Mutating a nanobody against acetolactate synthase

Target, acetolactate synthase: MKLAAALVLAATPALAIDVPSGQPVDLQEVLVDEIGAETWLRFRFTAPQIARDGGHIGHAQAGPDMAFLCDTLVIPYMAQYALAGDMIVISLADRVTEFGAVDPDATQFFEAFRVNGDTCIWEAL

Starting nanobody, numbered sequentially rather than by an antibody scheme: EVQLVESGGGLVQTGDSLRLSCAASGSIIRNAITAWFRQAPGKQRELVARVLPDGSTEYADFAKVRFTISRDTAKQTVYLQMSSLRPEDTAVYYCAVLWDGLPYWGQGTQVTVSS

Predicted complex (target, then binder):
């Protein structure tokens, strides 16, 4: 049985999202995705400052931001909502984007992690 | 509509070199993870090499000495330089782009290494 869920963390605006770069990030959606025998949790964020035009945040800064989000936001989110997954995918896009389609006008970075206890372990995809 | 087109495969002899190319539509190569995979008959597809968004590279153990991945972001092309080819390198080689944590595959190019 596959379970697809879209949860918007933006419903908790009392929690400031402080990432190492200082850029603003907002949660767009959370998806539960079945990949073969694995469950993947996809945390999709917007981050306008990574834009190719007018932004100044590149992957060198956005990578650590996504790792920080995994440890400090995703892990507690999973505990709060009793979510389990084999893989965590965190993405940042400079605008709202549709999952499942490449948007050549958007700038996007993503990273994947496996959960080990209360820690995200980066995984090269 | 991402399209990936591999080229450069063929029949070669043990010890030969071969350069595979992958042309991508759109302006995706710079920001995406790009990779080469291969699949031998009856085996699962396996990673050969990848280029991360920051330009760094990673290789499977069997590839790290003999193969080199590179990219030309201006031409939207990723390359796999293969040297000292062996019969066990015989496979269909696939280019891939990973975007939003999803893979987009090319059609593959056959590499056959005769003894």
């Amino acid at each position: 049985m596959k379970l697809a869920a879209a949860l918007v963390l933006a419903a908790t605006p009392a929690l400031a999202i402080d990432v190492p770069s200082g850029q603003p990030v907002d949660l767009q959606e959370v998806l539960v995705d079945e990949i073969g025998a694995e469950t993947w949790l996809r945390f999709r964020f917007t981050a306008p400052q990574i834009a190719r035009d007018g932004g100044h945040i590149g992957h060198a800064q956005a990578g650590p931001d996504m790792a920080f989000l995994c440890d400090t936001l995703v892990i507690p989110y999973m505990a709060q909502y009793a979510l389990a997954g084999d893989m965590i995918v965190i993405s940042l896009a400079d605008r709202v984007t549709e999952f499942g389609a490449v948007d050549p006008d958007a700038t996007q970075f993503f990273e994947a992690f496996r959960v080990n206890g209360d820690t995200c372990i980066w995984e090269a995809l | 509509e991402v399209q990936l087109v591999e080229s450069g495969g063929g029949l070669v002899q043990t010890g030969d070199s071969l350069r595979l190319s992958c042309a991508a539509s759109g302006s995706i190569i710079r920001n995406a993870i790009t990779a080469w995979f291969r699949q031998a008959p009856g085996k699962q597809r396996e990673l050969v090499a990848r280029v991360l968004p920051d330009g760094s590279t990673e290789y499977a153990d069997f590839a790290k000495v003999r193969f080199t991945i590179s990219r030309d972001t201006a031409k939207q092309t990723v390359y796999l330089q293969m040297s000292s080819l062996r019969p066990e390198d015989t496979a269909v080689y696939y280019c891939a782009v990973l975007w939003d944590g999803l893979p987009y595959w090319g059609q593959g190019t056959q590499v056959t290494v005769s003894s």

All structures were predicted, and every effect on binding was computed from them rather than measured.

1. Together, Ser27Lys in CDR1 and Leu102Ile in CDR3 were predicted to improve recognition of the target. The binder's Ile102 kept leucine's contact with target Phe99 and also reached target Arg42, while its Lys27 only grazed target Pro104 and Asp105. The binder's Arg30 gained a salt bridge to target Asp53, and its Asn31 a backbone hydrogen bond to target Gln108. Neither mutation could be credited alone, and both entered the incumbent, the best design so far.

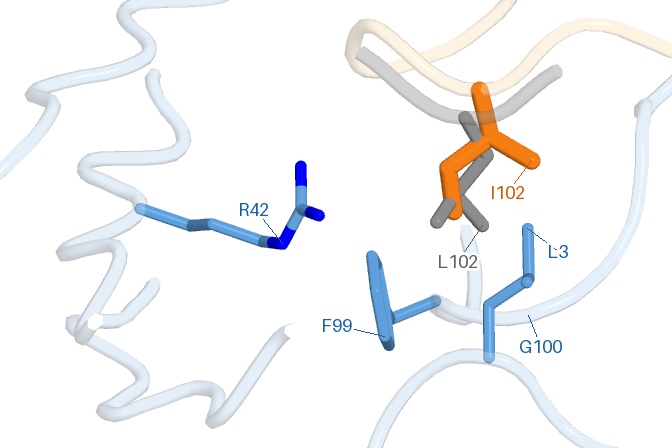
Leu102Ile near target Arg42 and Phe99, with the old side chain gray, the new one orange and target residues blue. Each close-up shows one of several predicted models, with close polar atoms joined by dashes; the description keeps to bonds found in a majority of the models.

2. After Trp99Gln in CDR3, predicted affinity was lower. Tryptophan had lain against target Val102, Asp103, Ala106 and Gln108 and hydrogen-bonded to the backbone of Ala101. Glutamine made no lasting contact and the binder shifted, suggesting that the broad ring helped seat it. Tryptophan was retained.

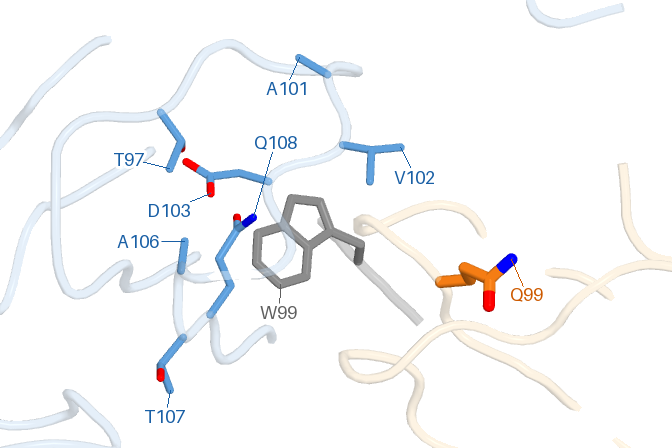
Trp99Gln beside target Ala101, Val102, Asp103, Ala106 and Gln108.

3. With Arg30Phe in CDR1, the modelled binder gripped the target less well. Arginine had formed a salt bridge with target Asp53 and a hydrogen bond to the backbone of target Arg52. Phenylalanine could supply neither and found no steady partner, which probably explained the decline. The variant was discarded.

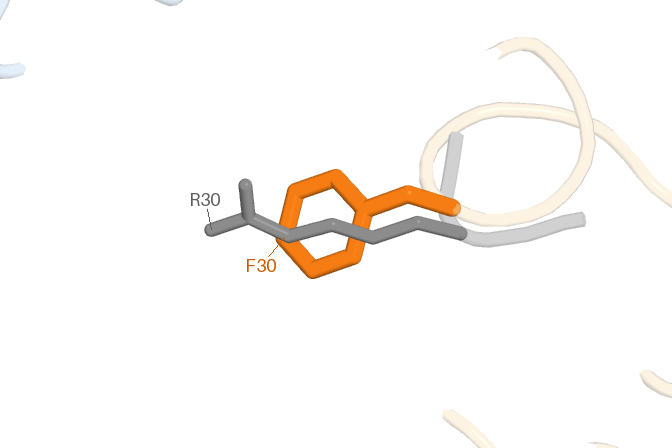
Arg30Phe, with the old binder laid onto the new pose and no target residue near enough to draw.

4. Predicted binding after Ile28Arg in CDR1 was greatly reduced. Isoleucine had rested on target Pro104, a nonpolar surface that may suit a long, charged side chain poorly. The variant yielded no reliable structure in which to check this, and it was dropped.

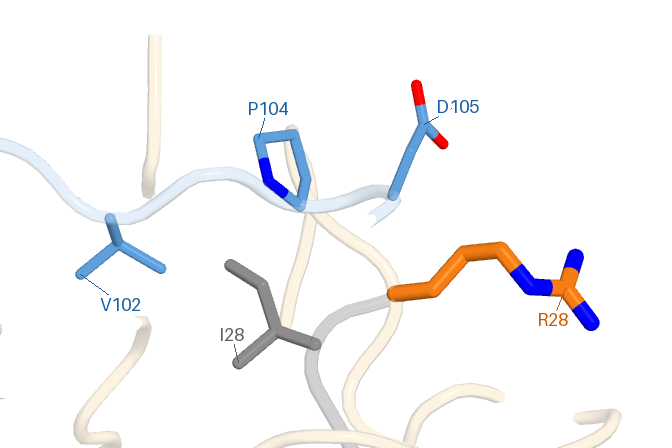
Ile28Arg laid onto the earlier design's pose, near target Val102, Pro104 and Asp105.

5. The CDR3 variant Leu98Phe with Asp100Asn was classed as strongly affinity-lowering in the prediction. Leucine had packed against target Phe110. Aspartate had made a salt bridge to target Arg44 and hydrogen bonds to target Arg42, Ser91 and Gln108. No dependable complex emerged, and either the added bulk or the lost charge could have been responsible. Neither mutation was kept.

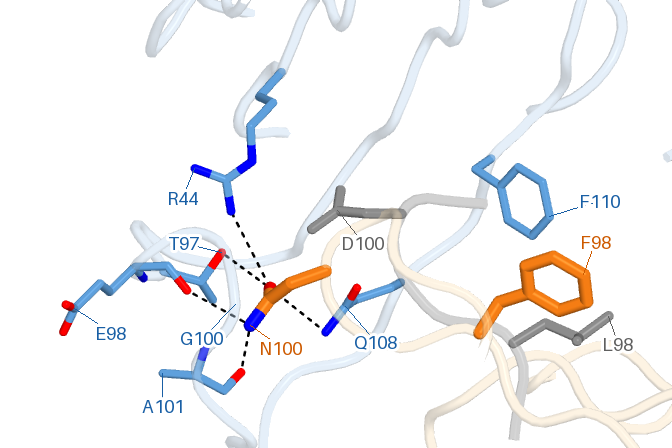
Leu98Phe and Asp100Asn near target Arg44, Gln108 and Phe110.

6. With Ile102Val, the binder appeared in the model to bind less tightly. Valine, one carbon shorter, still touched target Phe99 but no longer target Arg42, and the binder's Arg30 lost its salt bridge. Isoleucine's extra reach seemed useful, and it stayed.

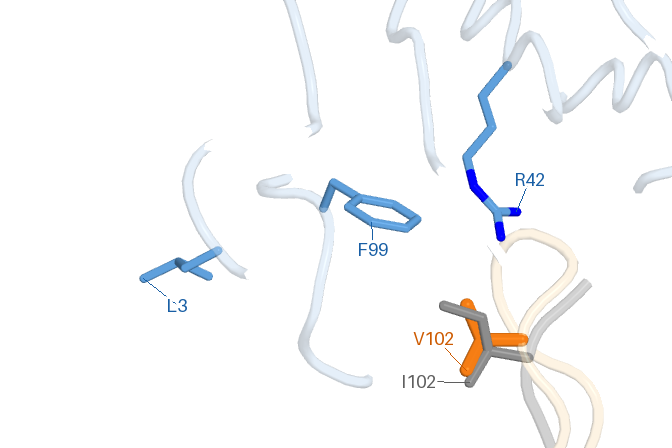
Ile102Val beside target Arg42 and Phe99.

7. Ile33Thr in CDR1 was expected to improve recognition. Both residues packed against target Phe110, so the contacts did not explain why the smaller, more polar threonine fared better. This variant became the incumbent.

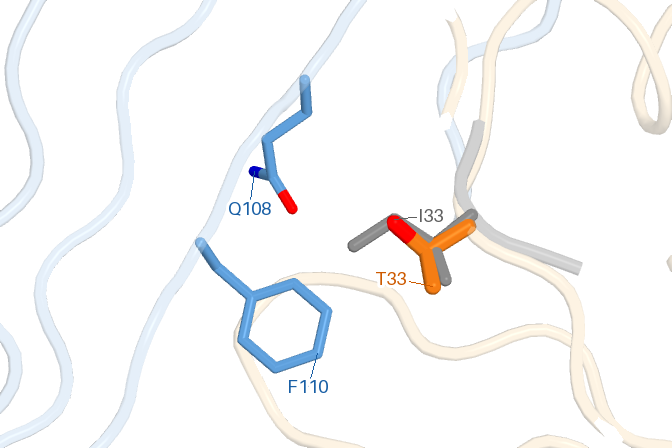
Ile33Thr beside target Gln108 and Phe110.

8. After Leu52Tyr in CDR2, computed affinity was higher. Tyrosine met the same target residues as leucine, His59 and Phe109, but its ring may have offered their rings a broader surface. The binder's Ile28 gained contact with target Val102 and its Glu58 with target Trp122, although its Thr33 eased away from target Phe110. Tyr52 was carried forward.

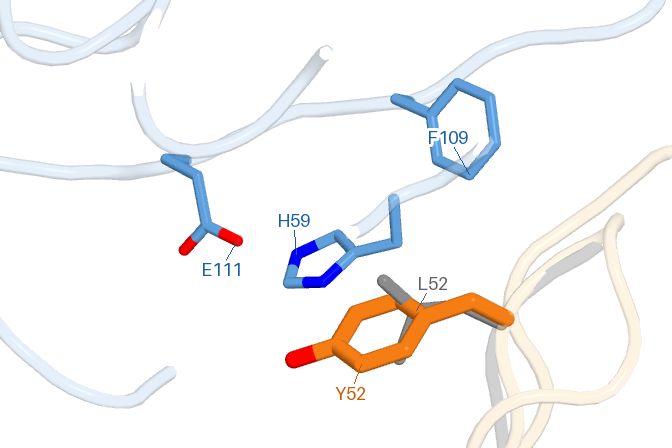
Leu52Tyr beside target His59, Phe109 and Glu111.

9. With Tyr104Leu in CDR3, the predicted grip was about the same. Leucine gave up tyrosine's contact with target Val102, while the binder's Asn31 gained hydrogen bonds to the target backbone at Asp103 and Ala106. The lost contact was apparently minor or compensated. The incumbent stood.

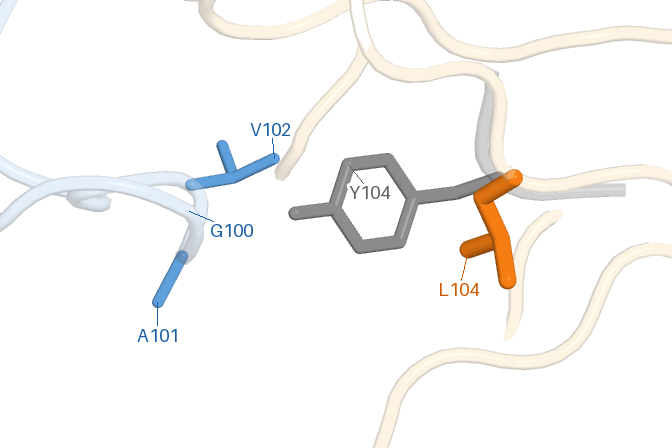
Tyr104Leu near target Gly100, Ala101 and Val102.

10. Modelled binding after Tyr104Arg was essentially unchanged. Arginine preserved the packing on target Val102 and added a hydrogen bond to the backbone of target Gly100, but the binder's Asp100 lost its bond to target Ser91. The position seemed tolerant of quite different side chains, and tyrosine remained.

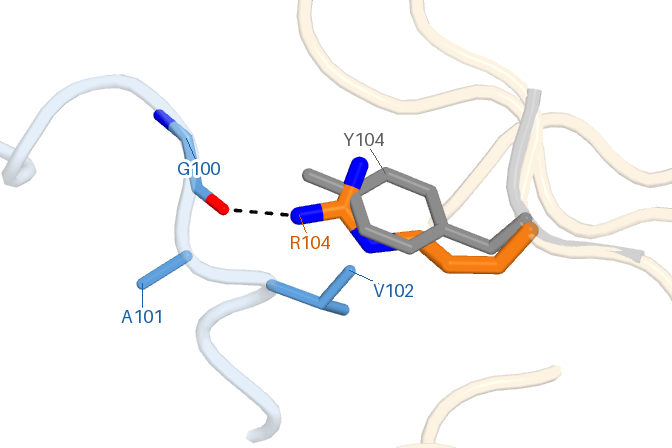
Tyr104Arg near target Gly100, Ala101 and Val102.

11. The CDR3 variant Gly101Ile was predicted to be strongly affinity-lowering. Glycine had scarcely brushed target Trp40, Val89, Phe110 and Leu125. Isoleucine packed against them all, yet the adjacent binder Asp100 lost its hydrogen bond to target Ser91. The loop may have needed glycine's small size or backbone freedom more than added hydrophobic contact. Glycine was kept.

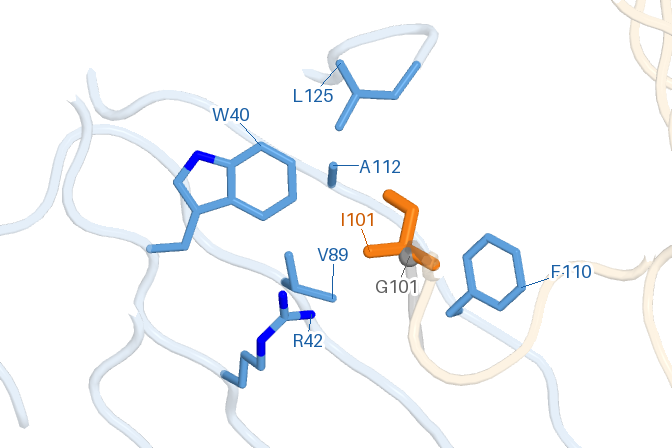
Gly101Ile among target Trp40, Val89, Phe110 and Leu125.

12. With Tyr52Arg, the modelled binder appeared to bind about as tightly. Arginine still lay against target His59 and Phe109, and it added a hydrogen bond to His59 and a salt bridge to target Glu111. These gains may merely have offset the loss of the ring and the cost of stripping water from charged groups. The incumbent kept tyrosine.

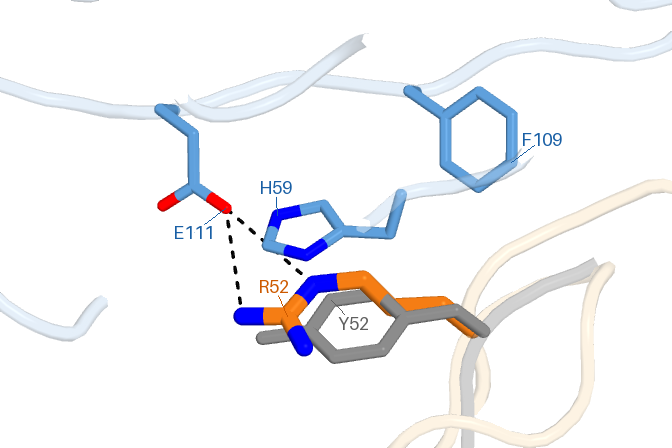
Tyr52Arg beside target His59, Phe109 and Glu111.

13. When Tyr52Arg was combined with Asp100Asn, predicted recognition deteriorated sharply. No trustworthy pose was found. Because Tyr52Arg alone had been neutral, the result pointed to Asp100Asn: asparagine resembles aspartate in shape but cannot form the salt bridge to target Arg44. The pair was rejected.

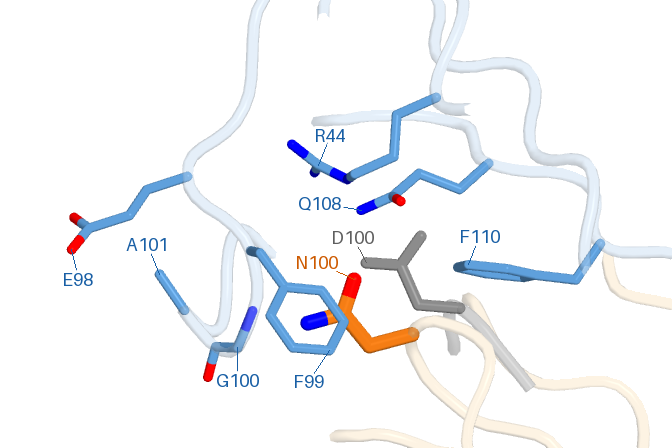
Asp100Asn near target Arg44, Phe99 and Gln108.

14. After Ile28Arg and Thr33Asn in CDR1, computed affinity was far lower. Arginine lost isoleucine's packing on target Val102, and asparagine, like threonine, touched the target only lightly around Phe110. Ile28Arg had already been very damaging alone, so little could be inferred about Thr33Asn. Both were discarded.

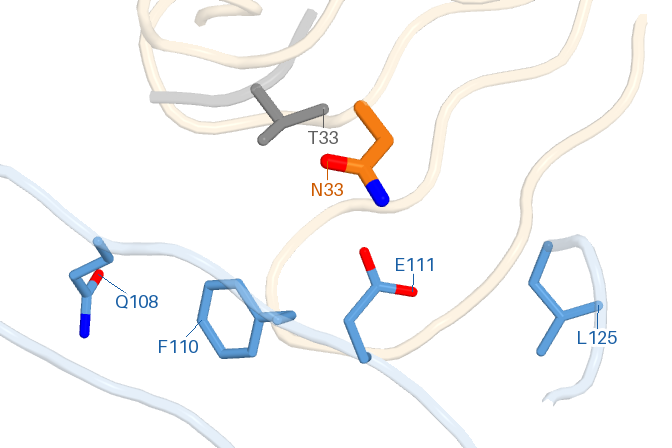
Thr33Asn near target Gln108, Phe110, Glu111 and Leu125.

15. With Asn31Ile in CDR1, the binder was predicted to grip more weakly. Asparagine had hydrogen-bonded to the backbone of target Pro104, packed on target Ala106 and paired backbone to backbone with target Gln108. Isoleucine merely rested on Pro104. A small polar residue seemed better suited to this exposed target backbone, and asparagine stayed.

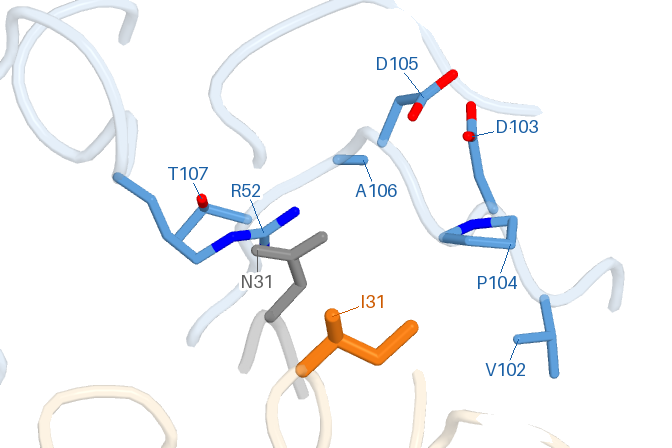
Asn31Ile beside target Pro104, Asp105 and Ala106.

16. Predicted binding after Ile102Glu was much reduced. Glutamate left target Arg42 and Phe99 for target Ile35, and the binder moved, losing contacts with target Val102. No salt bridge to Arg42 appeared, suggesting that this site called for nonpolar packing despite the nearby positive charge. Isoleucine was retained.

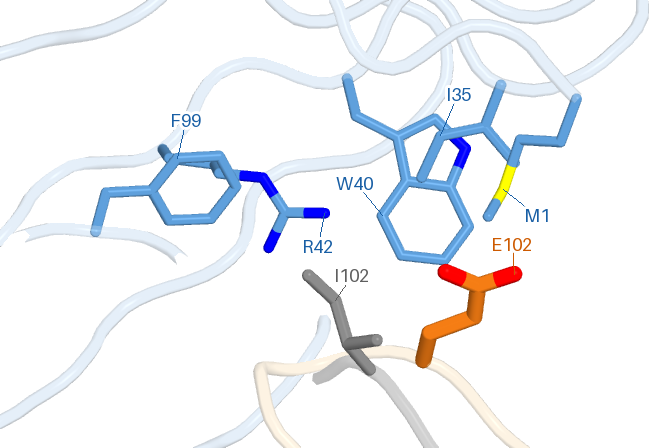
Ile102Glu near target Ile35, Arg42 and Phe99.

17. Variant Ile28Leu was classed by the prediction as affinity-lowering. Leucine still packed on target Val102, but the binder's Arg30 lost its salt bridge and its Trp99 lost contact with target Asp103. Isoleucine's branching close to the backbone may have held CDR1 in a better shape. The incumbent was unchanged.

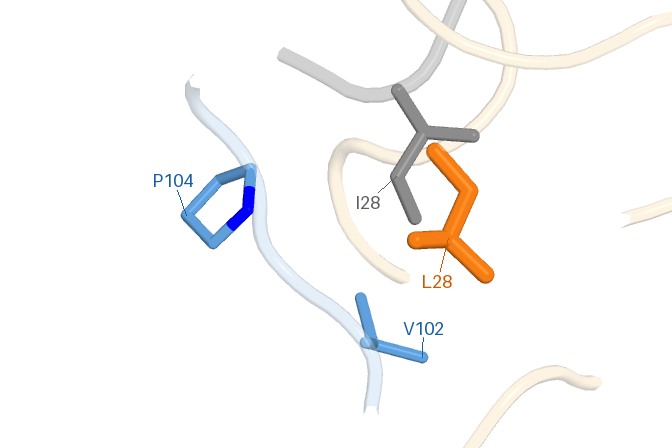
Ile28Leu beside target Val102 and Pro104.

18. With Lys27Met and Asp100His, the binder appeared in the model to bind far less tightly. Methionine lost only lysine's glancing contact with target Pro104. Histidine packed on target Phe99, Gly100 and Phe110 and kept the backbone bond to Arg42, but forfeited the links to Arg44, Ser91 and Gln108, and the pose shifted. The lost aspartate was the likelier cause, though it was not isolated. Neither mutation was adopted.

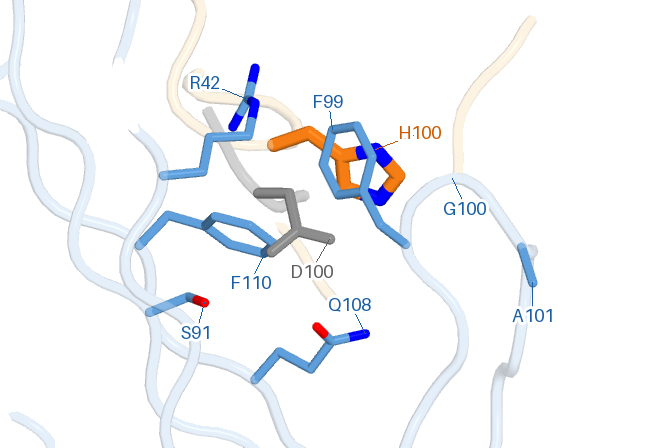
Asp100His among target Arg42, Ser91, Phe99, Gln108 and Phe110.

The best design overall was variant 8, which carried Ser27Lys, Ile33Thr, Leu52Tyr and Leu102Ile. Its interface was modelled with confidence, and it was predicted to bind far better than the starting nanobody.

Final sequence: EVQLVESGGGLVQTGDSLRLSCAASGKIIRNATTAWFRQAPGKQRELVARVYPDGSTEYADFAKVRFTISRDTAKQTVYLQMSSLRPEDTAVYYCAVLWDGIPYWGQGTQVTVSS

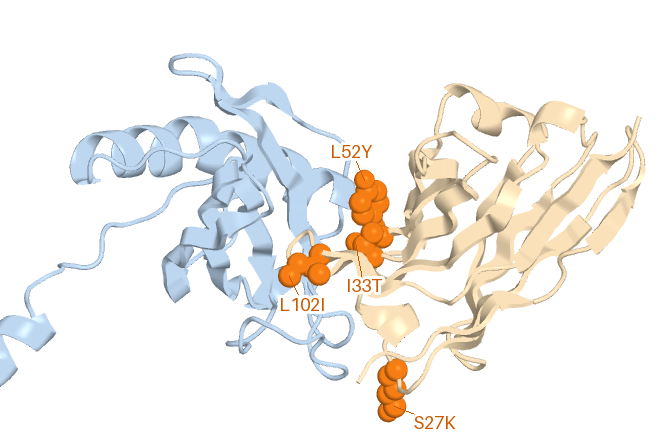
The whole final complex, with the target pale blue, the binder pale orange and the side chains that differ from the start as orange spheres.

The predictions favored a binder whose CDR3 combined a large aromatic residue, Trp99, against the target's Ala101 to Gln108 stretch with an acidic Asp100 facing target Arg44, Ser91 and Gln108. Beside these, the binder did best with glycine at 101 and with isoleucine at 102, spanning target Arg42 and Phe99.

In CDR1, the models preferred Ile28 on target Val102, a positive Arg30 opposite target Asp53, a polar Asn31 along the target backbone, and threonine over isoleucine at 33. In CDR2, tyrosine or arginine at binder position 52 suited target His59 and Phe109, while position 104 in CDR3 accepted tyrosine, leucine or arginine.

The predictions argued against charge at binder positions 28 and 102, bulk at 101, and removing the ring at 99 or the polar groups at 30 and 31. Every variant lacking the binder's Asp100 fared far worse, although each also carried a second mutation. Even the conservative Ile28Leu and Ile102Val were disfavored, so the exact shape of these nonpolar side chains appeared to matter as well.